The surface of the target that the binder covered was a mixed one, in which aromatic and greasy side chains from helices, strands and loops lay among lysines, arginine and glutamates. The target was a fungal polysaccharide biosynthesis domain-containing protein, and the sequence shown may be only one domain of it. The binder was a nanobody, which approached this surface with its three variable loops, CDR1 to CDR3. Every structure and every effect described here came from a prediction model's view of the interface, and none has been tested by experiment.

Target sequence: MHHAETYFKLISSFDASKLRLTNIDDEILKDFEENFPEIDVLHLDEKHFKTPEAKEKWRVWINKYEKRVNEFNFGSLIRTDARDDYTEQNTMFGVRMQFYAIEIARNKKGLNDAVRKQ

Starting nanobody sequence: QVQLVESGGGLVQAGGSLRLSCAASGRTFSVAAMGWFRQAQGKEREFVATIDSIDGDTYYTNSVKGRFTISRDDATNTVYLQMNSLKPEDTAIYYCAASKSAYMSRQPRPSDYDYWGQGTQVTVSS

A model of the two together, with the target as the first chain:
């Protein structure tokens, strides 16, 4: 199953602001914004994901969801720029909780509207 | 489904070197980590080394640090274990393992891995 392809079809075809990605999207979003205010979800900067300090911060944050979100730590593909497709240049390999935090925020802010015309 | 096939095991003199390979096939883009475990005669299966697919971070059990190196070829979904300065106590069946999960415990256990190879025998003679 191609999780990224299925998700991209949904956000390009429907009003992404109405999508729910988990049972606790609102809680994830609030927690993400409180803990990662440095991250611009329109265009991700790798320094906030790949430095040793960033990785440890993410590890601690992700593990809080172990018993609350199914597949919370599975590998996941994340678009770097919300305005573009899942191309090789616009894709980062991350973790499912990072995907949820970023895409919930993108959907709430209307940032995925940029890909909706398909 | 991910299939793992190990190769490179064999008989080697103490102090020698061996390179194990593990080729992954199937739904390999769902694999977030790969690693090696080993099981000596009469002992429990123990962690040796792991490499994650996200950042290439590596972790080693203490008894192999400085002697073994894990690496990954992303193009072929193949993981290698370069084993140098081999000792008789390294004698074991070596298993390749893969997990859909990342950010696992710093002390990985067999239960943390979803897919396993058949194993390859490494025997180090004195």
């Amino acid at each position: 199953m191609h999780h990224a392809e299925t998700y991209f079809k949904l956000i390009s075809s429907f009003d992404a602001s109405k999508l729910r990605l988990t049972n606790i999207d609102d809680e994830i979003l609030k927690d993400f914004e409180e803990n990662f205010p440095e991250i611009d979800v329109l265009h991700l900067d790798e320094k906030h994901f790949k430095t040793p300090e960033a990785k440890e911060k993410w590890r601690v944050w992700i593990n809080k969801y172990e018993k609350r979100v199914n597949e919370f730590n599975f590998g996941s593909l994340i678009r770097t720029d919300a305005r573009d497709d899942y191309t090789e240049q616009n894709t980062m390999f991350g973790v499912r909780m990072q995907f949820y935090a970023i895409e919930i925020a993108r959907n709430k802010k209307g940032l995925n509207d940029a890909v909706r015309k398909q | 489904q991910v299939q793992l096939v190990e190769s490179g095991g064999g008989l080697v003199q103490a102090g020698g070197s061996l390179r194990l390979s593990c080729a992954a096939s199937g739904r390999t883009f769902s694999v977030a980590a790969m690693g090696w475990f080993r099981q000596a005669q009469g002992k429990e299966r123990e962690f040796v080394a792991t490499i994650d697919s996200i950042d290439g971070d590596t972790y080693y059990t203490n008894s192999v640090k400085g002697r073994f190196t894990i690496s990954r070829d992303d193009a072929t979904n193949t993981v290698y274990l370069q084993m140098n300065s081999l000792k008789p106590e390294d004698t074991a069946i070596y298993y390749c393992a893969a997990s859909k999960s990342a950010y696992m415990s710093r002390q990985p256990r067999p239960s943390d891995y979803d897919y396993w190879g058949q194993g390859t025998q490494v025997t180090v003679s004195s």

Residues were numbered sequentially along each chain, not by an antibody scheme. In the starting model, CDR3 did much of the work. Binder Y103 lay against target R59, I62 and V95, binder R106 formed a salt bridge with target E56 while sitting close to the like-charged R59, and binder A102 bonded through its backbone to target N73. Binder S101 also hydrogen-bonded to N73, and binder K100 rested on target F74. From CDR2, binder I54 covered target F93, G94 and V95, while D55 and D57 made salt bridges with target K50 and K55 respectively. From CDR1, binder F29 touched target H2. This starting nanobody was the first template; a design replaced it only when predicted to be better.

The first design carried A32→N in CDR1, D55→K in CDR2 and Y103→F in CDR3. It was predicted to bind far worse than the template, which was kept. In the template, A32 only brushed target G75 and F93, D55 paired with K50 and touched K55, and Y103 covered R59, I62 and V95. The model could not place the altered binder reliably, so no new contacts could be read. A lysine at 55 would probably have been repelled by target K50 and K55, but the three changes were not separated.

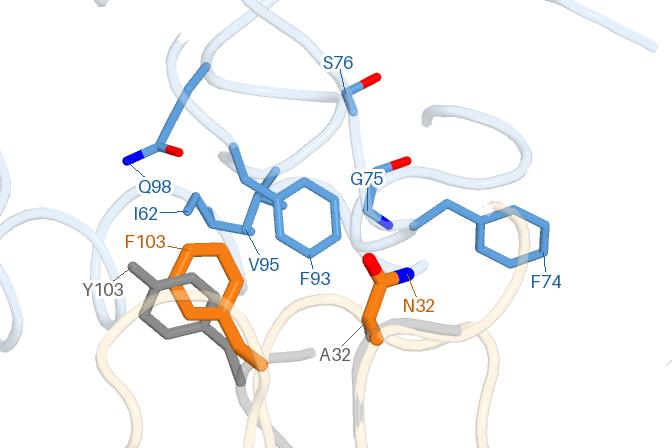
Close-up of A32→N and Y103→F laid onto the earlier pose, with the old side chains in gray, the new ones in orange and target residues, including I62, F74, F93 and V95, in blue. Dashes in these pictures mark polar contacts in a single prediction; the description keeps to bonds found in a majority of the models.

The next design combined two CDR2 changes, S53→Q and D57→P. Its modelled interface deteriorated, and the template stayed in place. Position 53 rested on target F93 both before and after. Position 57 fared differently: the aspartate had paired with target K55, whereas the proline made no lasting contact. The neighboring D55 also lost its salt bridge with K50 and its contact with K55. The likely reason is that uncharged proline left a lysine without its partner, although the part played by Q53 remained open.

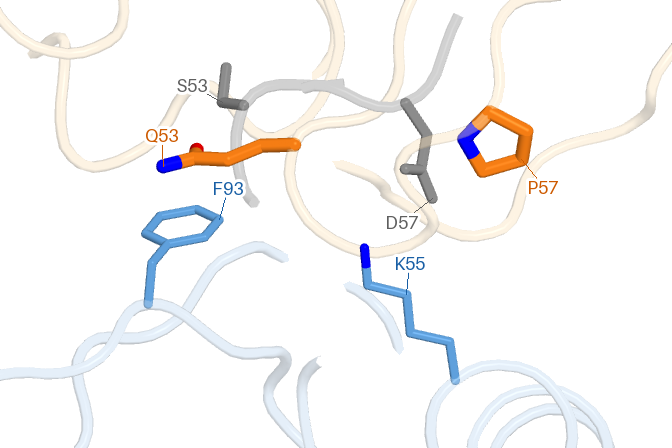
Close-up of S53→Q and D57→P beside target K55 and F93.

Another design brought together S53→T in CDR2 with Y103→N and R106→G in CDR3. It was predicted to bind far more weakly than the template and was not carried forward. Before the changes, S53 touched target F93, Y103 lay on R59, I62 and V95, and R106 paired with E56. No trustworthy arrangement emerged afterward. Glycine has no charge to offer E56 and asparagine has no aromatic ring, so the loss of both side chains may have hurt, but their shares could not be told apart.

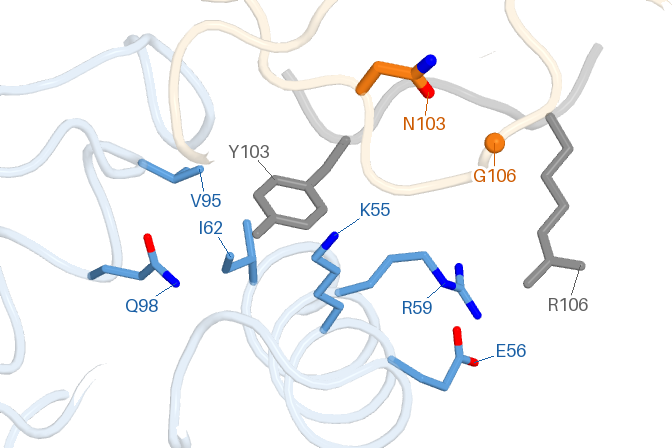
Close-up of Y103→N and R106→G near target K55, E56, R59, I62, V95 and Q98.

A single change came next, S101→G in CDR3. The modelled interface improved, and G101 became part of the template. The serine's hydrogen bond to target N73 was gone, and the glycine merely grazed N73 and F74. K100 also gave up a backbone-to-backbone hydrogen bond with target G75, and Y103 no longer rested on R59. In return, binder R109 gained a salt bridge with target E66, though binder D112 now sat near that same negative charge. The new salt bridge may have outweighed the losses.

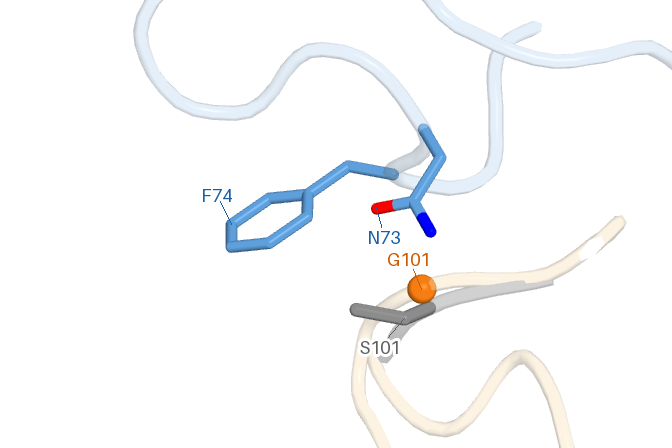
Close-up of S101→G beside target N73 and F74.

With G101 in the template, a design tried G101→Y together with M104→T, both in CDR3. It was predicted to be far worse, so both changes were dropped. G101 had only skimmed target N73 and F74, while M104 had hydrogen-bonded to target R59 through its backbone. The modelled position of the new complex was too uncertain to show what replaced these contacts. A bulky tyrosine may have crowded a spot where glycine fitted, but the threonine could equally have contributed.

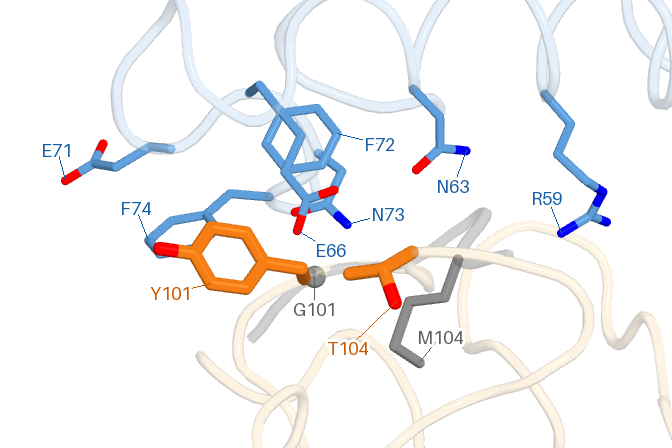
Close-up of G101→Y and M104→T laid onto the earlier pose, near target R59, N63, E66, N73 and F74.

R106→F, in CDR3, was then tested alone. The modelled interface deteriorated sharply, and the arginine was retained. In the template it formed a salt bridge with target E56. The phenylalanine version gave no dependable picture of the interface. Because nothing else was altered, the predicted loss belonged to this change, and the probable cause was that an uncharged ring could not answer the glutamate's negative charge.

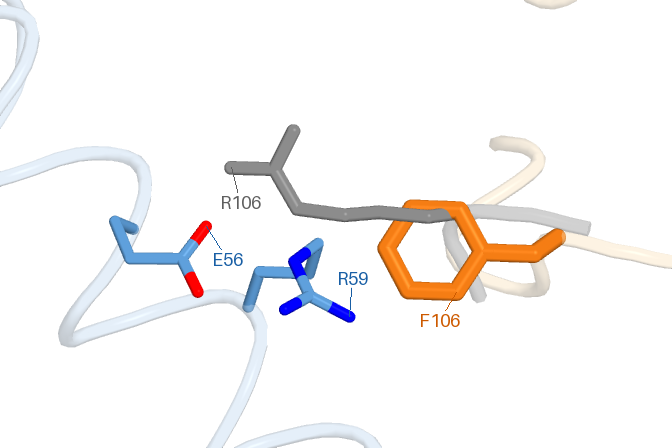
Close-up of R106→F beside target E56 and R59.

The following design altered three neighbors in CDR3: K100→Y, A102→V and Y103→G. Predicted binding was far weaker, and the template was unchanged. There, K100 rested on target F74, A102 held N73 through backbone hydrogen bonds, and Y103 covered I62 and V95 while its backbone bonded to N63. The variant's contacts could not be assigned with any confidence. Glycine has no side chain with which to cover I62 and V95, which may explain part of the loss, but the design did not isolate it.

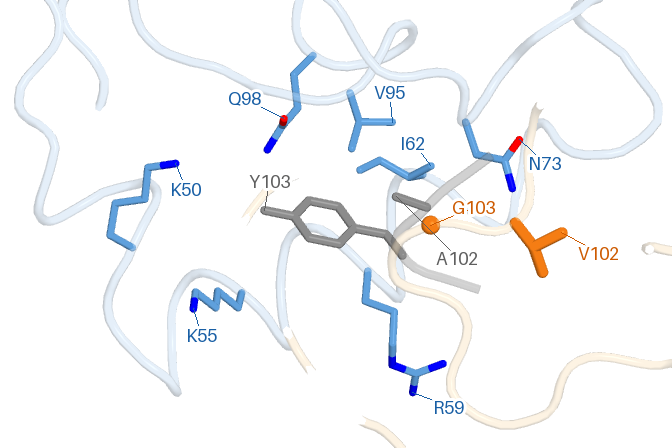
Close-up of A102→V and Y103→G near target K50, K55, R59, I62, N73, V95 and Q98.

A102→V returned in the next design, this time with R106→S. The pair was predicted to bind worse than the template and was set aside. V102 kept the backbone hydrogen bonds to target N73, but S106 had no stable contact where arginine had paired with E56. K100 regained its backbone bond with G75, while Y103 lost I62, V95 and its backbone bond to N63. Serine's lack of charge probably cost the E56 salt bridge; whether valine disturbed Y103 was unclear.

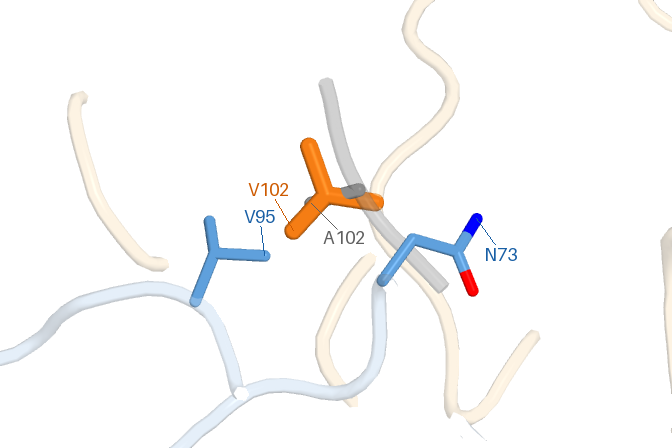
Close-up of A102→V beside target N73 and V95.

Next came D57→S in CDR2 with R106→K in CDR3. The modelled interface became worse, and neither change was adopted. D57 had made a salt bridge with target K55, and S57 kept no lasting contact. K106, though still positive, lay against the like-charged R59 instead of pairing with E56. D55 exchanged its K50 salt bridge for a backbone hydrogen bond to K55, K100 regained G75, and Y103 touched R59 again. The gains apparently did not make up for the lost charge pairs.

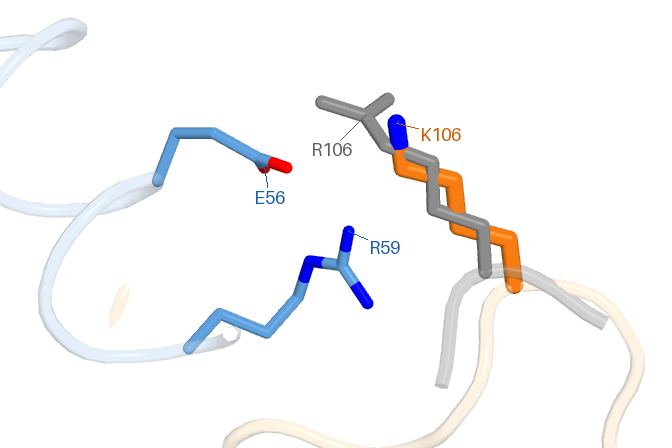
Close-up of R106→K beside target E56 and R59.

Another CDR3 design joined G101→Y to Y103→M. It was predicted to bind far worse, leaving the template as it was. G101 had barely met target N73 and F74; Y103 had covered I62 and V95, with its backbone bonded to N63. The altered loop could not be positioned reliably. Methionine is greasy but not aromatic, so it may have been a poor stand-in for tyrosine, although the bulky Y101 was present as well.

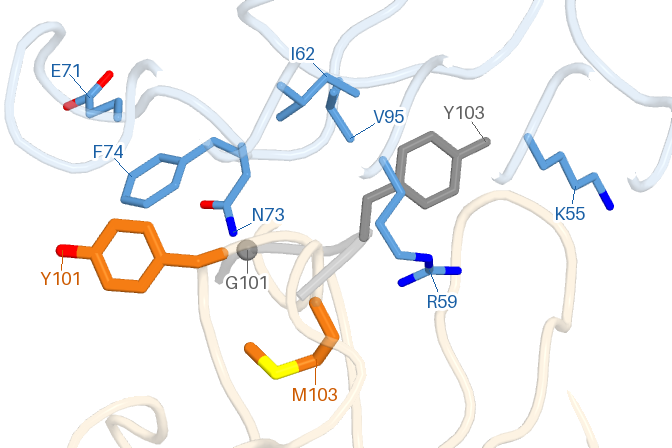
Close-up of G101→Y and Y103→M laid onto the earlier pose, near target K55, R59, I62, N73, F74 and V95.

A design with D52→E and Y59→D in CDR2 and M104→L in CDR3 followed. It was predicted to bind more tightly, and all three changes entered the template. D52 had lacked a steady partner, whereas E52 made a salt bridge with target R59. Binder Y59 had touched and hydrogen-bonded to that same arginine, but D59 did neither. L104 preserved the backbone hydrogen bond to R59. Y103 now also reached K55, W58 and R59, while D55 lost K50. The new charge pair and the broader tyrosine contact may both have helped, but no single change could be credited.

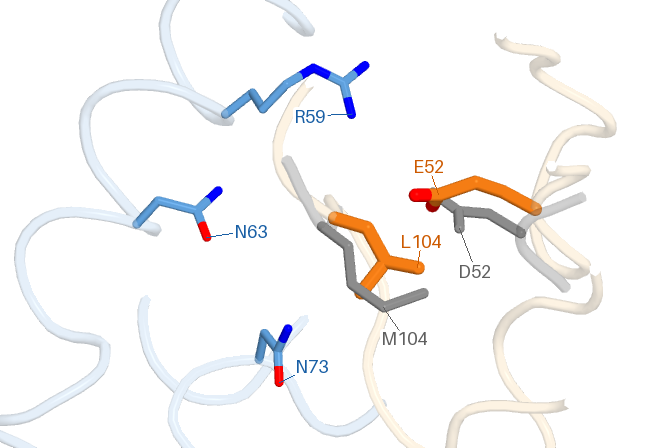
Close-up of D52→E and M104→L near target R59, N63 and N73.

The next design paired S105→N with D112→S, both in CDR3. Predicted binding improved again, and both changes were carried forward. S105 had only brushed target N63, while N105 rested on it. D112 had sat near the like-charged E66, and S112 made no stable contact. Removing that repulsion is a plausible benefit. Even so, the salt bridges from E52 to R59 and from R109 to E66 disappeared, so the contacts did not fully explain the gain.

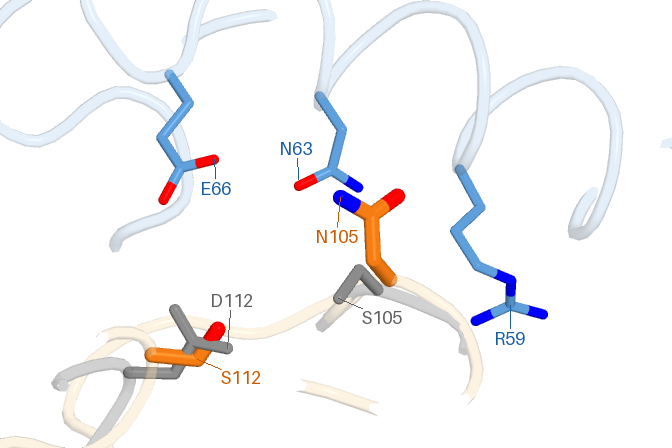
Close-up of S105→N and D112→S near target R59, N63 and E66.

D55→N in CDR2 was then combined with Y103→H in CDR3. The modelled interface was far worse, and the template stood. Its D55 now paired with target K55, and its Y103 lay across K55, W58, R59, I62 and V95 while bonding to N63 through its backbone. None of this could be traced reliably in the variant. Histidine's smaller, more polar ring may have covered the greasy part of this patch less well, but the neutral asparagine was a second possible cause.

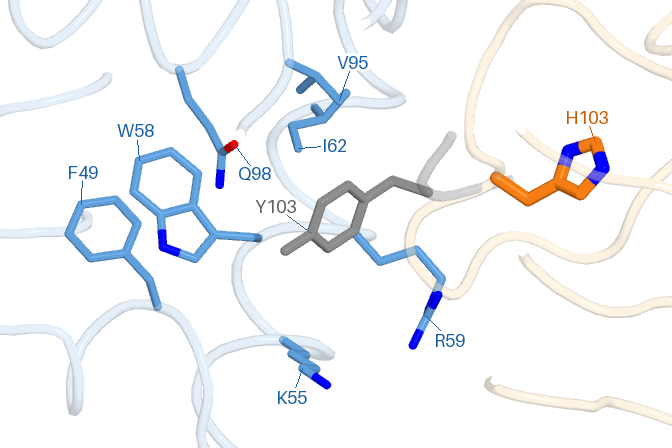
Close-up of Y103→H laid onto the earlier pose, near target F49, K55, W58, R59, I62, V95 and Q98.

D55→N appeared again, now alongside K100→E in CDR3. This design too was predicted to bind much more weakly, and it was not kept. The template's D55 held target K55 by a salt bridge, and its K100 rested on F74. After the changes the model settled on no reliable arrangement. Asparagine carries no charge with which to hold K55, which may have mattered, but the charge reversal at 100 prevented a clean reading.

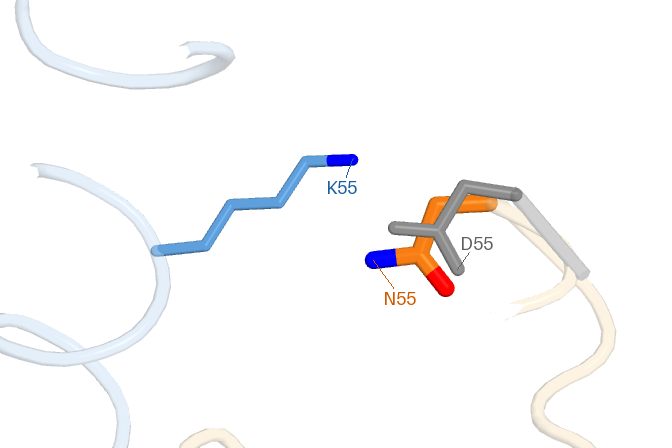
Close-up of D55→N laid onto the earlier pose, beside target K55.

Y103→F and L104→V were tried together in CDR3. The result was a large predicted loss, and the template remained. Y103 had its broad contact with K55, W58, R59, I62 and V95, plus the backbone bond to N63; L104 only skimmed R59, N63 and N73. The variant could not be docked with certainty. Phenylalanine keeps the ring and loses only the hydroxyl, and valine is just slightly smaller than leucine, so the known contacts did not explain so large an effect.

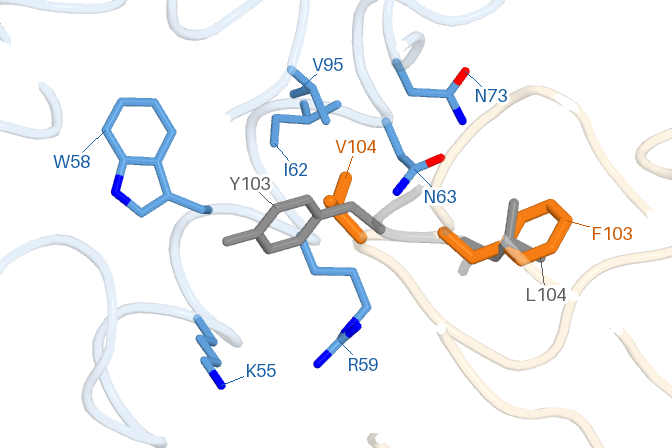
Close-up of Y103→F and L104→V laid onto the earlier pose, near target K55, W58, R59, I62, N63, N73 and V95.

A further design joined D57→E in CDR2 to Y103→L in CDR3. It was predicted to be far worse than the template and was discarded. D57 had by then formed a salt bridge with target R59, and Y103 still spanned K55, W58, R59, I62 and V95. The new contacts were too uncertain to describe. Glutamate keeps the negative charge, whereas leucine loses the aromatic ring, so the leucine may have been the more damaging, though the pair did not settle it.

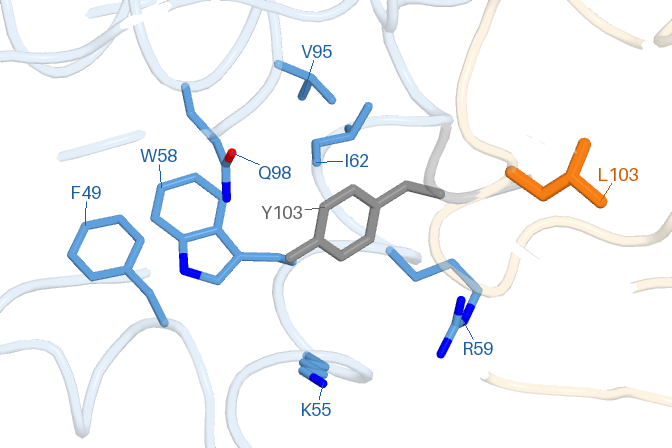
Close-up of Y103→L laid onto the earlier pose, near target F49, K55, W58, R59, I62, V95 and Q98.

In CDR3, L104→I was combined with N105→R. The modelled interface improved, and both residues joined the template. I104 formed a backbone hydrogen bond to target R59, where leucine had only skimmed it. R105 still touched N63, but its side chain also hydrogen-bonded to that residue's backbone and made a salt bridge with E66. E52 recovered its salt bridge with R59, while D57 came near the like-charged E56. Arginine's positive charge beside E66 was a likely source of the gain, although isoleucine's share was not isolated.

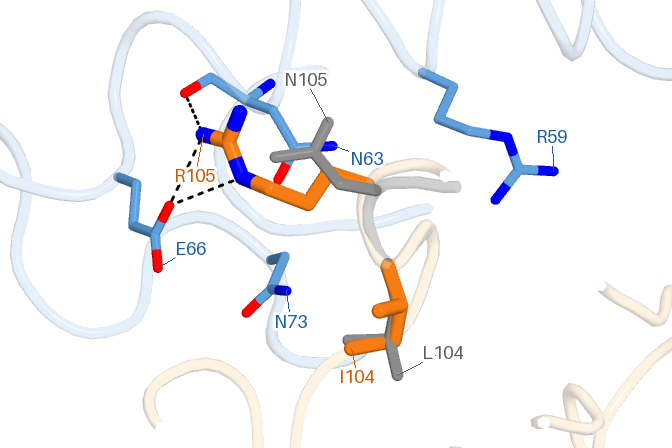
Close-up of L104→I and N105→R near target R59, N63, E66 and N73.

Finally, S112→L was tested alone in CDR3. It was predicted to bind far worse, so the serine stayed. S112 had hardly met target E66, and L112 lay directly against it. R109 also moved close to the like-charged K67, and D57 was no longer near E56. Since this was the only change, the predicted loss was its own. A greasy side chain probably suited the charged glutamate poorly, yet the altered contacts seemed modest for so large a drop.

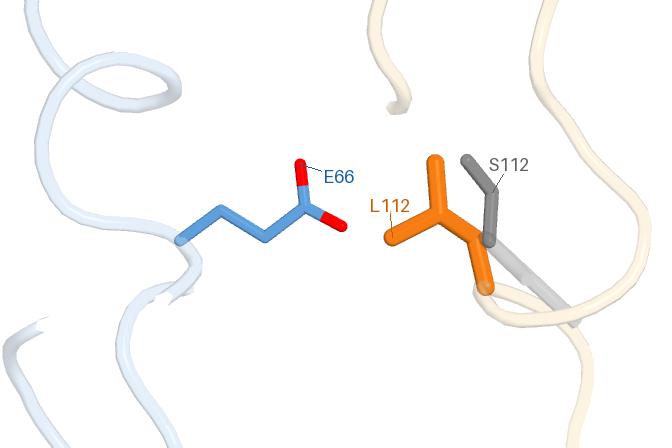
Close-up of S112→L beside target E66.

The best design was therefore the template that held I104 and R105. Relative to the start it carried D52→E, Y59→D, S101→G, M104→I, S105→R and D112→S, and it was predicted to bind far better. The model placed its interface with confidence.

Final nanobody sequence: QVQLVESGGGLVQAGGSLRLSCAASGRTFSVAAMGWFRQAQGKEREFVATIESIDGDTDYTNSVKGRFTISRDDATNTVYLQMNSLKPEDTAIYYCAASKGAYIRRQPRPSSYDYWGQGTQVTVSS

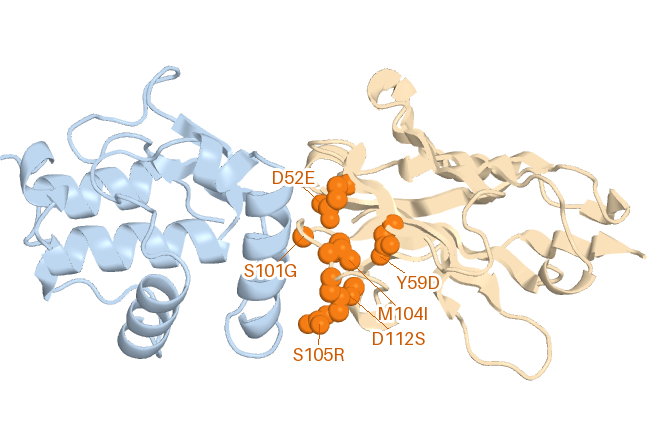
The whole final complex, with the target in pale blue, the binder in pale orange and the side chains that differ from the start as orange spheres.

Taken together, the predictions favored a binder that put a tyrosine at 103, over target K55, W58, R59, I62 and V95. Phenylalanine, histidine, leucine, methionine, asparagine and glycine all accompanied large predicted losses there, though always with other changes. At 106 they favored arginine, facing E56. Phenylalanine was much worse by itself, and serine, lysine and glycine appeared only in designs that lost ground.

Around the target's lysines and R59, acidic side chains were favored in CDR2. Aspartate at 55 and 57 outlasted every replacement tried, each in combination, and glutamate at 52 arrived with a gain. Near N63 and E66, arginine at 105 looked well suited, again as part of a pair. Glycine was favored at 101, where the serine's hydrogen bond proved dispensable and tyrosine twice accompanied large losses. Next to it, A102 held N73 through its backbone, and valine there brought no gain even when those bonds survived.

What the predictions advised against was removing charge opposite E56 or the lysines, adding bulk at 101, and placing a greasy leucine at 112 against E66. Position 104 was less clear: leucine and isoleucine came with gains, threonine and valine with losses, and none was tested alone.